# Nanobody designs against a bacterial glyoxalase/bleomycin resistance protein/dioxygenase

Target sequence: MIDHVSIKVKDVEQAKAFYEAALAPLGYVKGIEYPGGMQLLVEGEPGDVWVAPLPEGAEAVPTHLALRAADAAAVAAFYEAALAAGGTDNGAPGPRDYHPGYYAAFVYDPEGNNIEAVIHDWSE

Starting nanobody, numbered sequentially: EVQLVESGGGLVQPGRSLTLSCAASGFTFSSYATGWYRQAPGKQRELVAAIWGRSTMYADSVKGRFTISRDNAKNSIYLQMNSLRPEDTALYYCAALSLPTFYVYWGQGTQVTVSS

This is the structural model for those sequences.
């Protein structure tokens, strides 16, 4: 399982605001915070998400991260919260043809990373 | 081995000042982001202040009243708490984040109680 992941960003304060708002519907709460970044975690679960600074002079490659949601309502809440926090629409909540039961939403963070909330057991 | 030891907590009257200290051993500050967190009964632990390099940040509830500082020669950080209020009553923790590993070291905490 993933122990943690760091999302490297140019604008740390913008990214902190985005991820705190966007990931809250998925059960993430703020943990450690410092001028250069922030930890988001689900209590008692591994797989912390960190906002961290992109090294000076480095070029970011857009990354895709998919996070598990509890249900379709949480997927929809993630989508609305991420858009309200300054994200860009990349796929409204809904089923996908990837496999049966796939239900997801996609939002670009302010720096172009593709953030997804997903469940795999959706049925009408 | 990394150890963080807080001191300076106590009972103080509203409007007074208190200084917390956190002495660290087993690491050098250049690789660490350090700060103070607090937890009141029945509430979640929250950031109070953090310092990294020359940059600092504060929770909105303490801006203008609290000041974090670091003394590299003593391998210590401090929290100067002025104009204390009853809502500042909490267990105050020192924390250090290892930036290479994202591992967090916590102190055991020091109690601050603001009461008449």

All structures and binding effects here are computed, not measured.

## 1. Positions 99 and 102

The binder takes alanine in place of Leu99, which touches target Tyr34, and leucine in place of Phe102, which covers target His4, Ser6, Trp50 and Ala52. The pair is predicted to be very harmful. No reliable binding pose emerges, possibly because both mutations remove hydrophobic surface from CDR3.

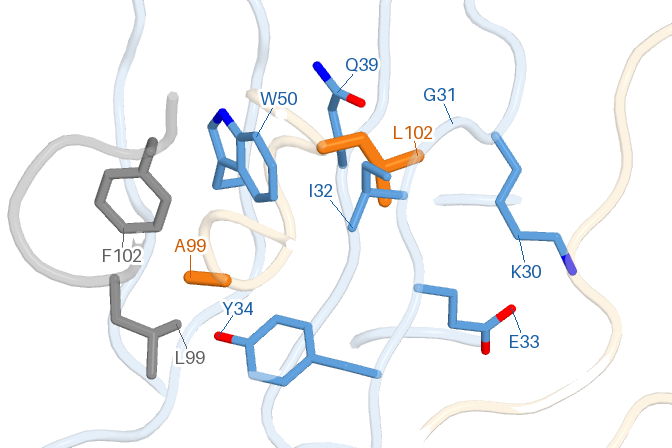
Ala99 and Leu102 (orange) overlaid on the earlier pose, with old side chains in gray and target residues, including Tyr34 and Trp50, in blue. Here and below, any dashes link polar atoms that lie close in one sampled model; the text follows the consensus of the predictions, so the two can differ.

## 2. Positions 99 and 104

The starting binder receives lysine in place of Leu99, beside target Tyr34, and isoleucine in place of Val104, beside target Ile32. The predicted effect is very harmful. The complex is uncertain; a charge may be unwelcome where leucine meets the ring.

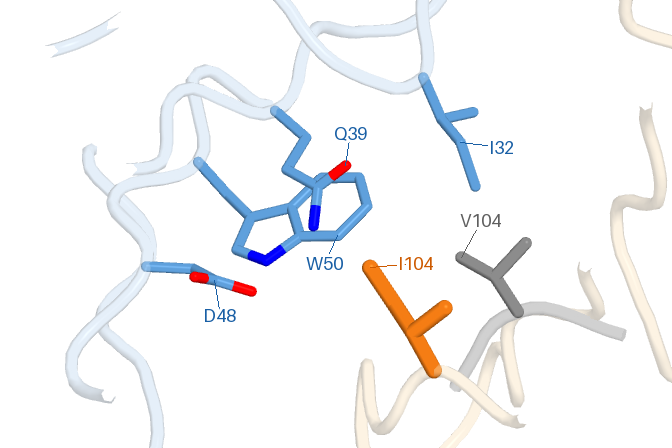
Isoleucine in place of Val104, near target Ile32 and Trp50.

## 3. Positions 55 and 97

This design puts arginine in place of Ser55, which touches target Pro35 from CDR2, and valine in place of Leu97, which meets target Tyr34 and Trp50 from CDR3. Together they are predicted to be helpful, giving a new running best.

Arg55 adds a hydrogen bond to the Pro35 backbone. Val97 rests against target Ile32 and Trp50, and binder Val104 now reaches Trp50 too. Arginine's reach, valine's compactness or both could be responsible.

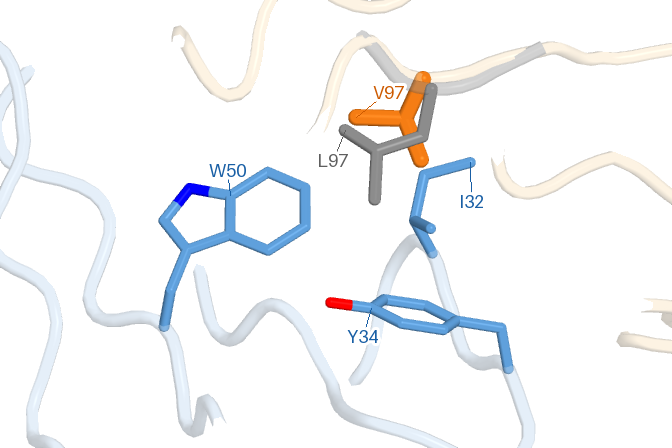
Valine in place of Leu97, with target Ile32, Tyr34 and Trp50.

## 4. Position 99

The only mutation is valine in place of Leu99, the CDR3 residue against target Tyr34. It is predicted to be very harmful here. Without a dependable pose, contacts cannot explain why.

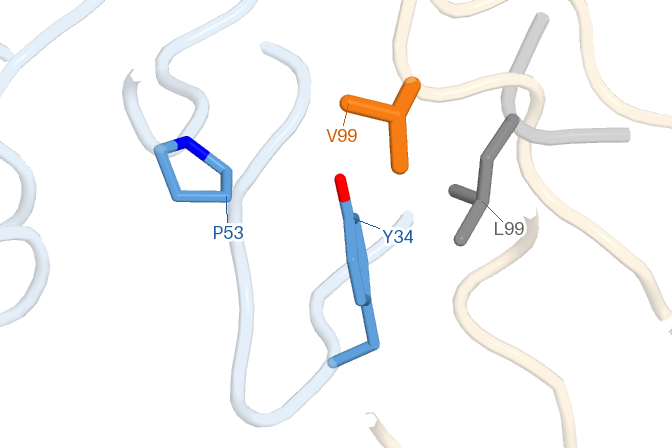
Valine in place of Leu99, near target Tyr34 and Pro53.

## 5. Positions 55 and 95

Next come histidine in place of Arg55, which hydrogen-bonds to target Pro35, and arginine in place of Ala95, a framework residue grazing target Ile32. The combination is predicted to be severely harmful. The binder's placement is unresolved; a long, charged residue at 95 may crowd the interface.

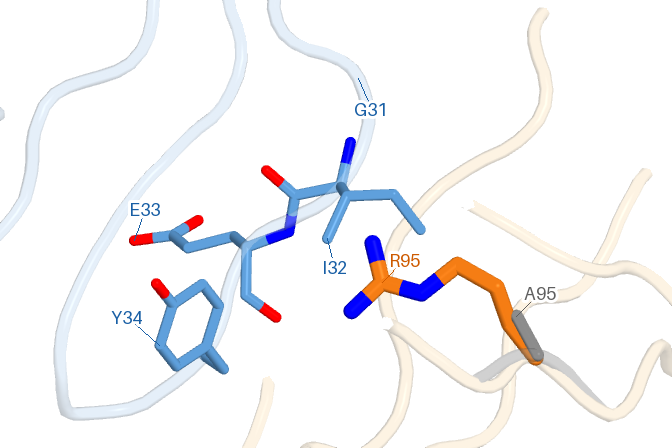
Arginine in place of Ala95, overlaid on the earlier pose beside target Gly31 through Tyr34.

## 6. Positions 57 and 102

The binder gets glycine in place of Met57, which lies along target Glu33, Tyr34 and Pro35, and serine in place of Phe102, on the patch around target Trp50. This is predicted to be very harmful. No convincing complex forms, plausibly because both mutations strip away large nonpolar side chains.

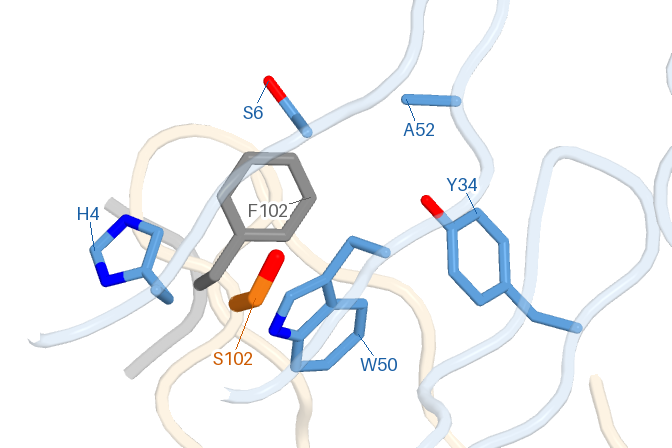
Serine in place of Phe102, overlaid on the earlier pose near target His4, Ser6 and Trp50.

## 7. Positions 52 and 103

This design has tyrosine in place of Trp52, which spans target Tyr34, Pro35 and Gly36 from CDR2, and arginine in place of Tyr103, which has no lasting target contact. Predicted to be helpful, both mutations enter the running best.

Tyr52 touches only Tyr34, Arg103 makes no stable contact, and binder Phe102 loses target Ala52. The smaller ring may sit more comfortably beside the target loop, but the contacts alone do not explain the gain.

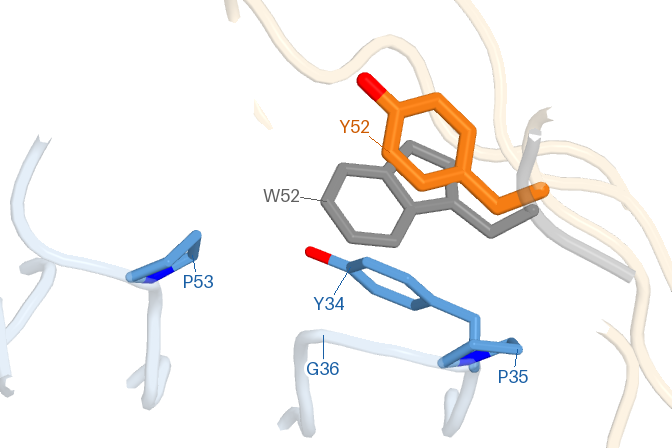
Tyrosine in place of Trp52, beside target Tyr34, Pro35 and Gly36.

## 8. Position 99

Valine in place of Leu99, against target Tyr34, returns in a binder now carrying Tyr52 and Arg103. The mutation is predicted to be helpful and joins the running best. Val99 keeps the Tyr34 contact. The contrast with design 4 suggests that its fit depends on the surrounding binder loops.

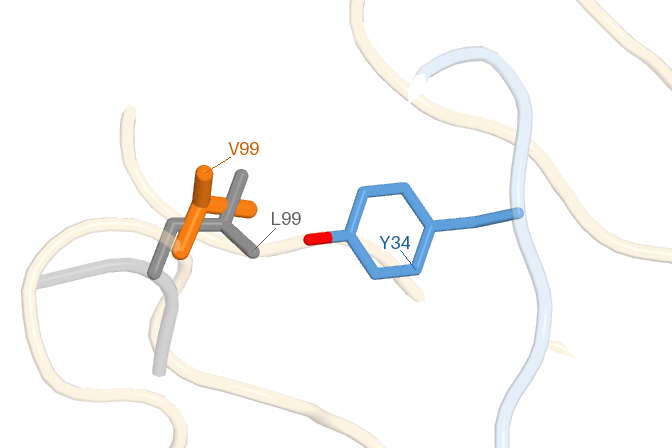
Valine in place of Leu99, beside target Tyr34.

## 9. Positions 52 and 97

Two original residues return: tryptophan in place of Tyr52, on target Tyr34, and leucine in place of Val97, now touching target Ile32, Tyr34 and Trp50. The reversal is predicted to be very harmful. Its pose is unreliable, perhaps because of added bulk around Tyr34.

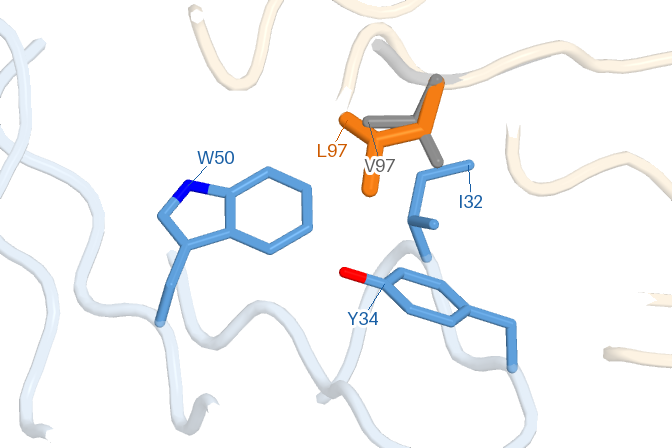
Leucine in place of Val97, overlaid on the earlier pose with target Ile32, Tyr34 and Trp50.

## 10. Positions 57 and 97

Asparagine in place of Met57, along target Glu33 to Pro35, accompanies leucine in place of Val97, against target Ile32, Tyr34 and Trp50. These are predicted to be strongly harmful.

Leu97 keeps valine's partners, but Asn57 reaches only Pro35, and binder Val99 loses Tyr34. Binder Leu47 gains contact with Glu33, and Arg55 regains a backbone hydrogen bond to Pro35. Lost packing around Tyr34 probably outweighs those additions.

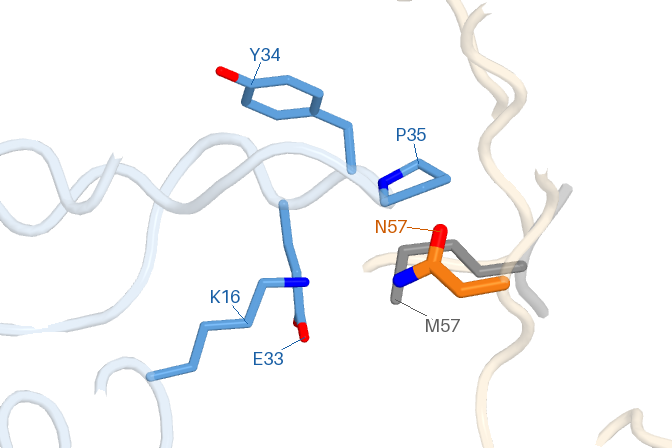
Asparagine in place of Met57, near target Glu33, Tyr34 and Pro35.

## 11. Position 54

CDR2 receives glycine in place of Arg54, which has no persistent target contact. The mutation is predicted to be harmless but brings no clear gain, so the running best stands. Glycine makes no steady contact either, suggesting that this side chain matters little.

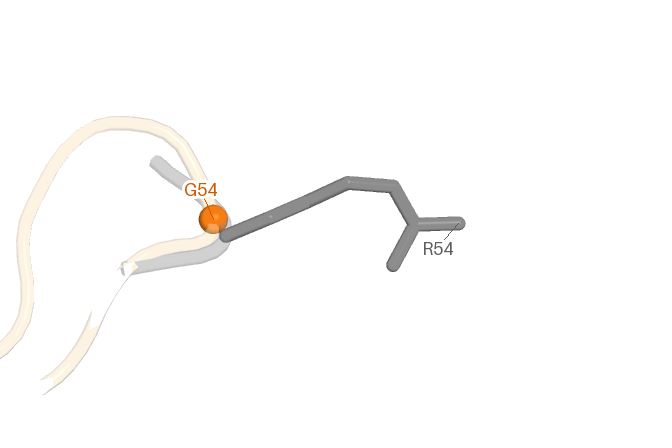
Glycine in place of Arg54, with no target residue close enough to draw.

## 12. Position 101

This design carries isoleucine in place of Thr101, whose backbone hydrogen-bonds to target His4. It is predicted to be harmful. The bond survives, leaving the loss unexplained by contacts; a small polar side chain may simply suit this part of CDR3 better.

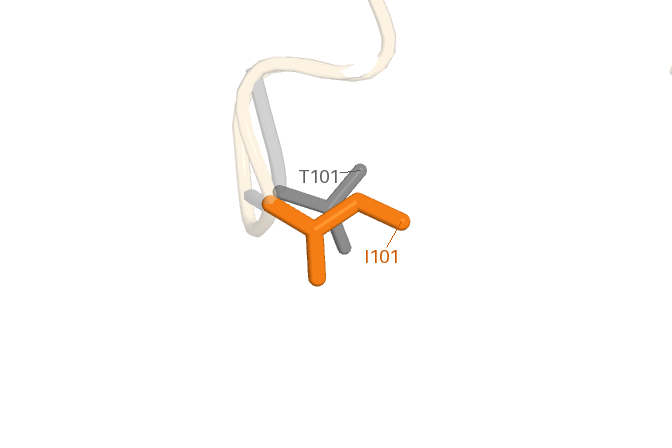
Isoleucine in place of Thr101, with no target residue within drawing range.

## 13. Positions 97 and 102

CDR3 takes phenylalanine in place of Val97 and valine in place of Phe102, both of which touch target Trp50. The exchange is predicted to be very harmful. No trustworthy pose results. A ring may overfill position 97, while valine may be too short at 102.

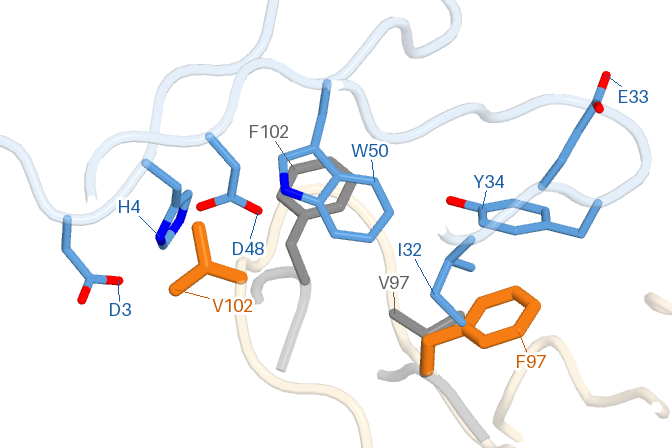
Phe97 and Val102 overlaid on the earlier pose, near target His4, Ile32, Tyr34 and Trp50.

## 14. Positions 99 and 102

The mutations are lysine in place of Val99, on target Tyr34, and tyrosine in place of Phe102, on target His4, Ser6, Trp50 and Ala52. Their predicted effect is severely harmful. The binding geometry is uncertain, and burying either the charge or the hydroxyl could be costly.

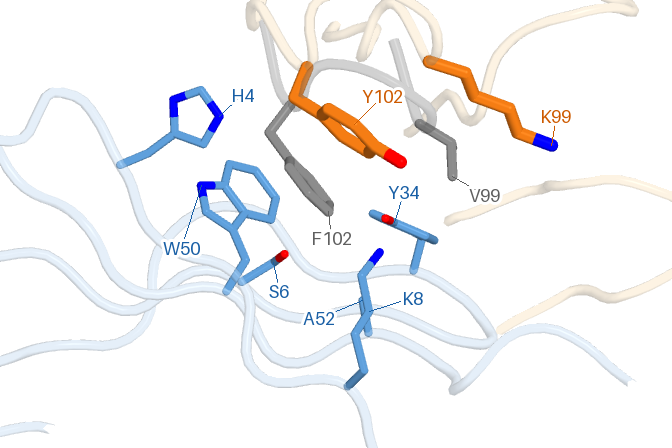
Lys99 and Tyr102 overlaid on the earlier pose, near target His4, Tyr34 and Trp50.

## 15. Positions 57 and 102

Here the binder has tryptophan in place of Met57, along target Glu33 to Pro35, and leucine in place of Phe102, against target Trp50 and its neighbors. The pair is predicted to be very harmful. No clear pose appears; tryptophan may lack methionine's adaptability, and leucine cannot supply a flat aromatic face.

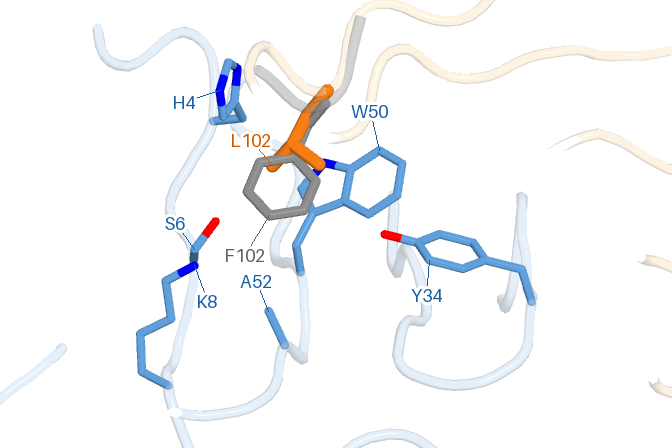
Leucine in place of Phe102, near target His4, Ser6, Trp50 and Ala52.

## 16. Positions 34 and 52

This design combines alanine in place of Thr34, a CDR1 residue without steady target contact, and tryptophan in place of Tyr52, on target Tyr34. It is predicted to be strongly harmful. Ala34 stays out of the interface, while Trp52 spreads over target Tyr34, Pro35 and Gly36. Broader contact may hide a poorer fit, or losing threonine may unsettle the binder.

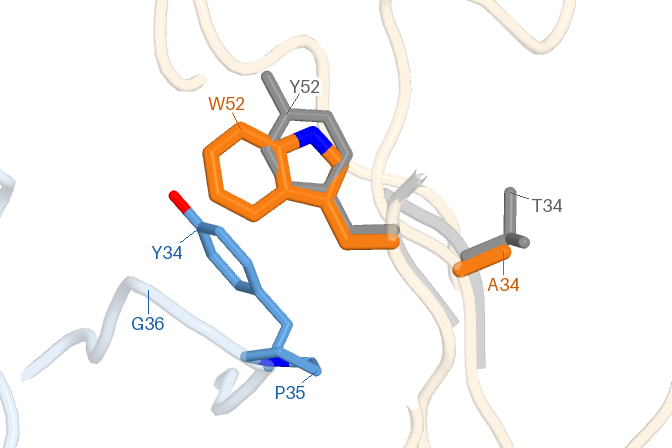
The binder's new Trp52 and Ala34, with target Tyr34, Pro35 and Gly36.

## 17. Positions 55 and 56

CDR2 gets glutamine in place of Arg55, which rests on target Pro35, and tyrosine in place of Thr56, which only brushes it. The pair is predicted to be harmless, with no clear benefit, and is not kept. Both contacts persist, suggesting that position 55 does not require a charge.

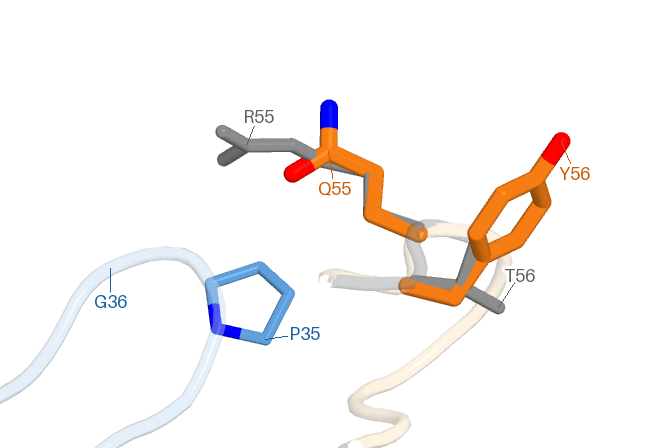
The binder's new Gln55 and Tyr56, near target Pro35 and Gly36.

## What the predictions favor

Design 8 is the overall best, carrying Tyr52, Arg55, Val97, Val99 and Arg103. It is predicted to be far better than the start, with a confidently modelled interface.

Final sequence: EVQLVESGGGLVQPGRSLTLSCAASGFTFSSYATGWYRQAPGKQRELVAAIYGRRTMYADSVKGRFTISRDNAKNSIYLQMNSLRPEDTALYYCAAVSVPTFRVYWGQGTQVTVSS

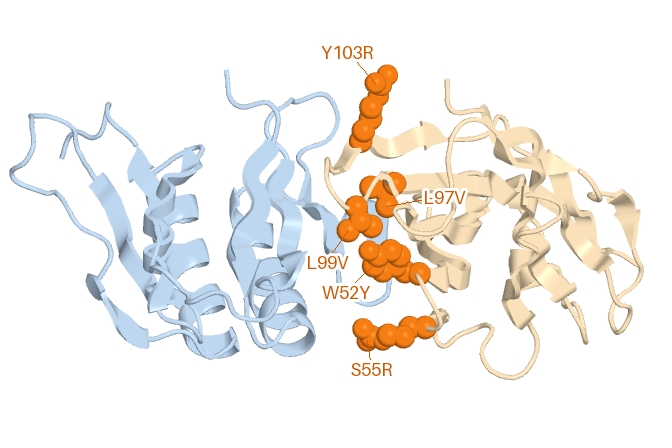
The final complex, with the target pale blue, the binder pale orange and the mutated side chains as orange spheres.

The predictions favor a snug, mostly hydrophobic fit around target Ile32, Tyr34 and Trp50. Binder Ala33, Ala50, Tyr52, Met57, Val97 and Val99 surround Tyr34, while Tyr37, Val97, Val104 and Trp106 cover Ile32. Binder Phe102 lies over target His4, Ser6, Trp50 and Ala52. Hydrogen bonds join binder Tyr37 to the backbone of target Glu33, and the backbone of binder Thr101 to target His4.

The preferred binder has phenylalanine at 102, flexible methionine at 57, tyrosine at 52 and compact valine at 97, though these preferences all come from paired mutations. Valine at 99 helps once Tyr52 and Arg103 are present, and positions 54 to 56 tolerate some variety. The predictions discourage lysine at 99, arginine at 95, isoleucine at 101 and extra bulk at 52 or 97: around Tyr34, fit appears to matter more than size.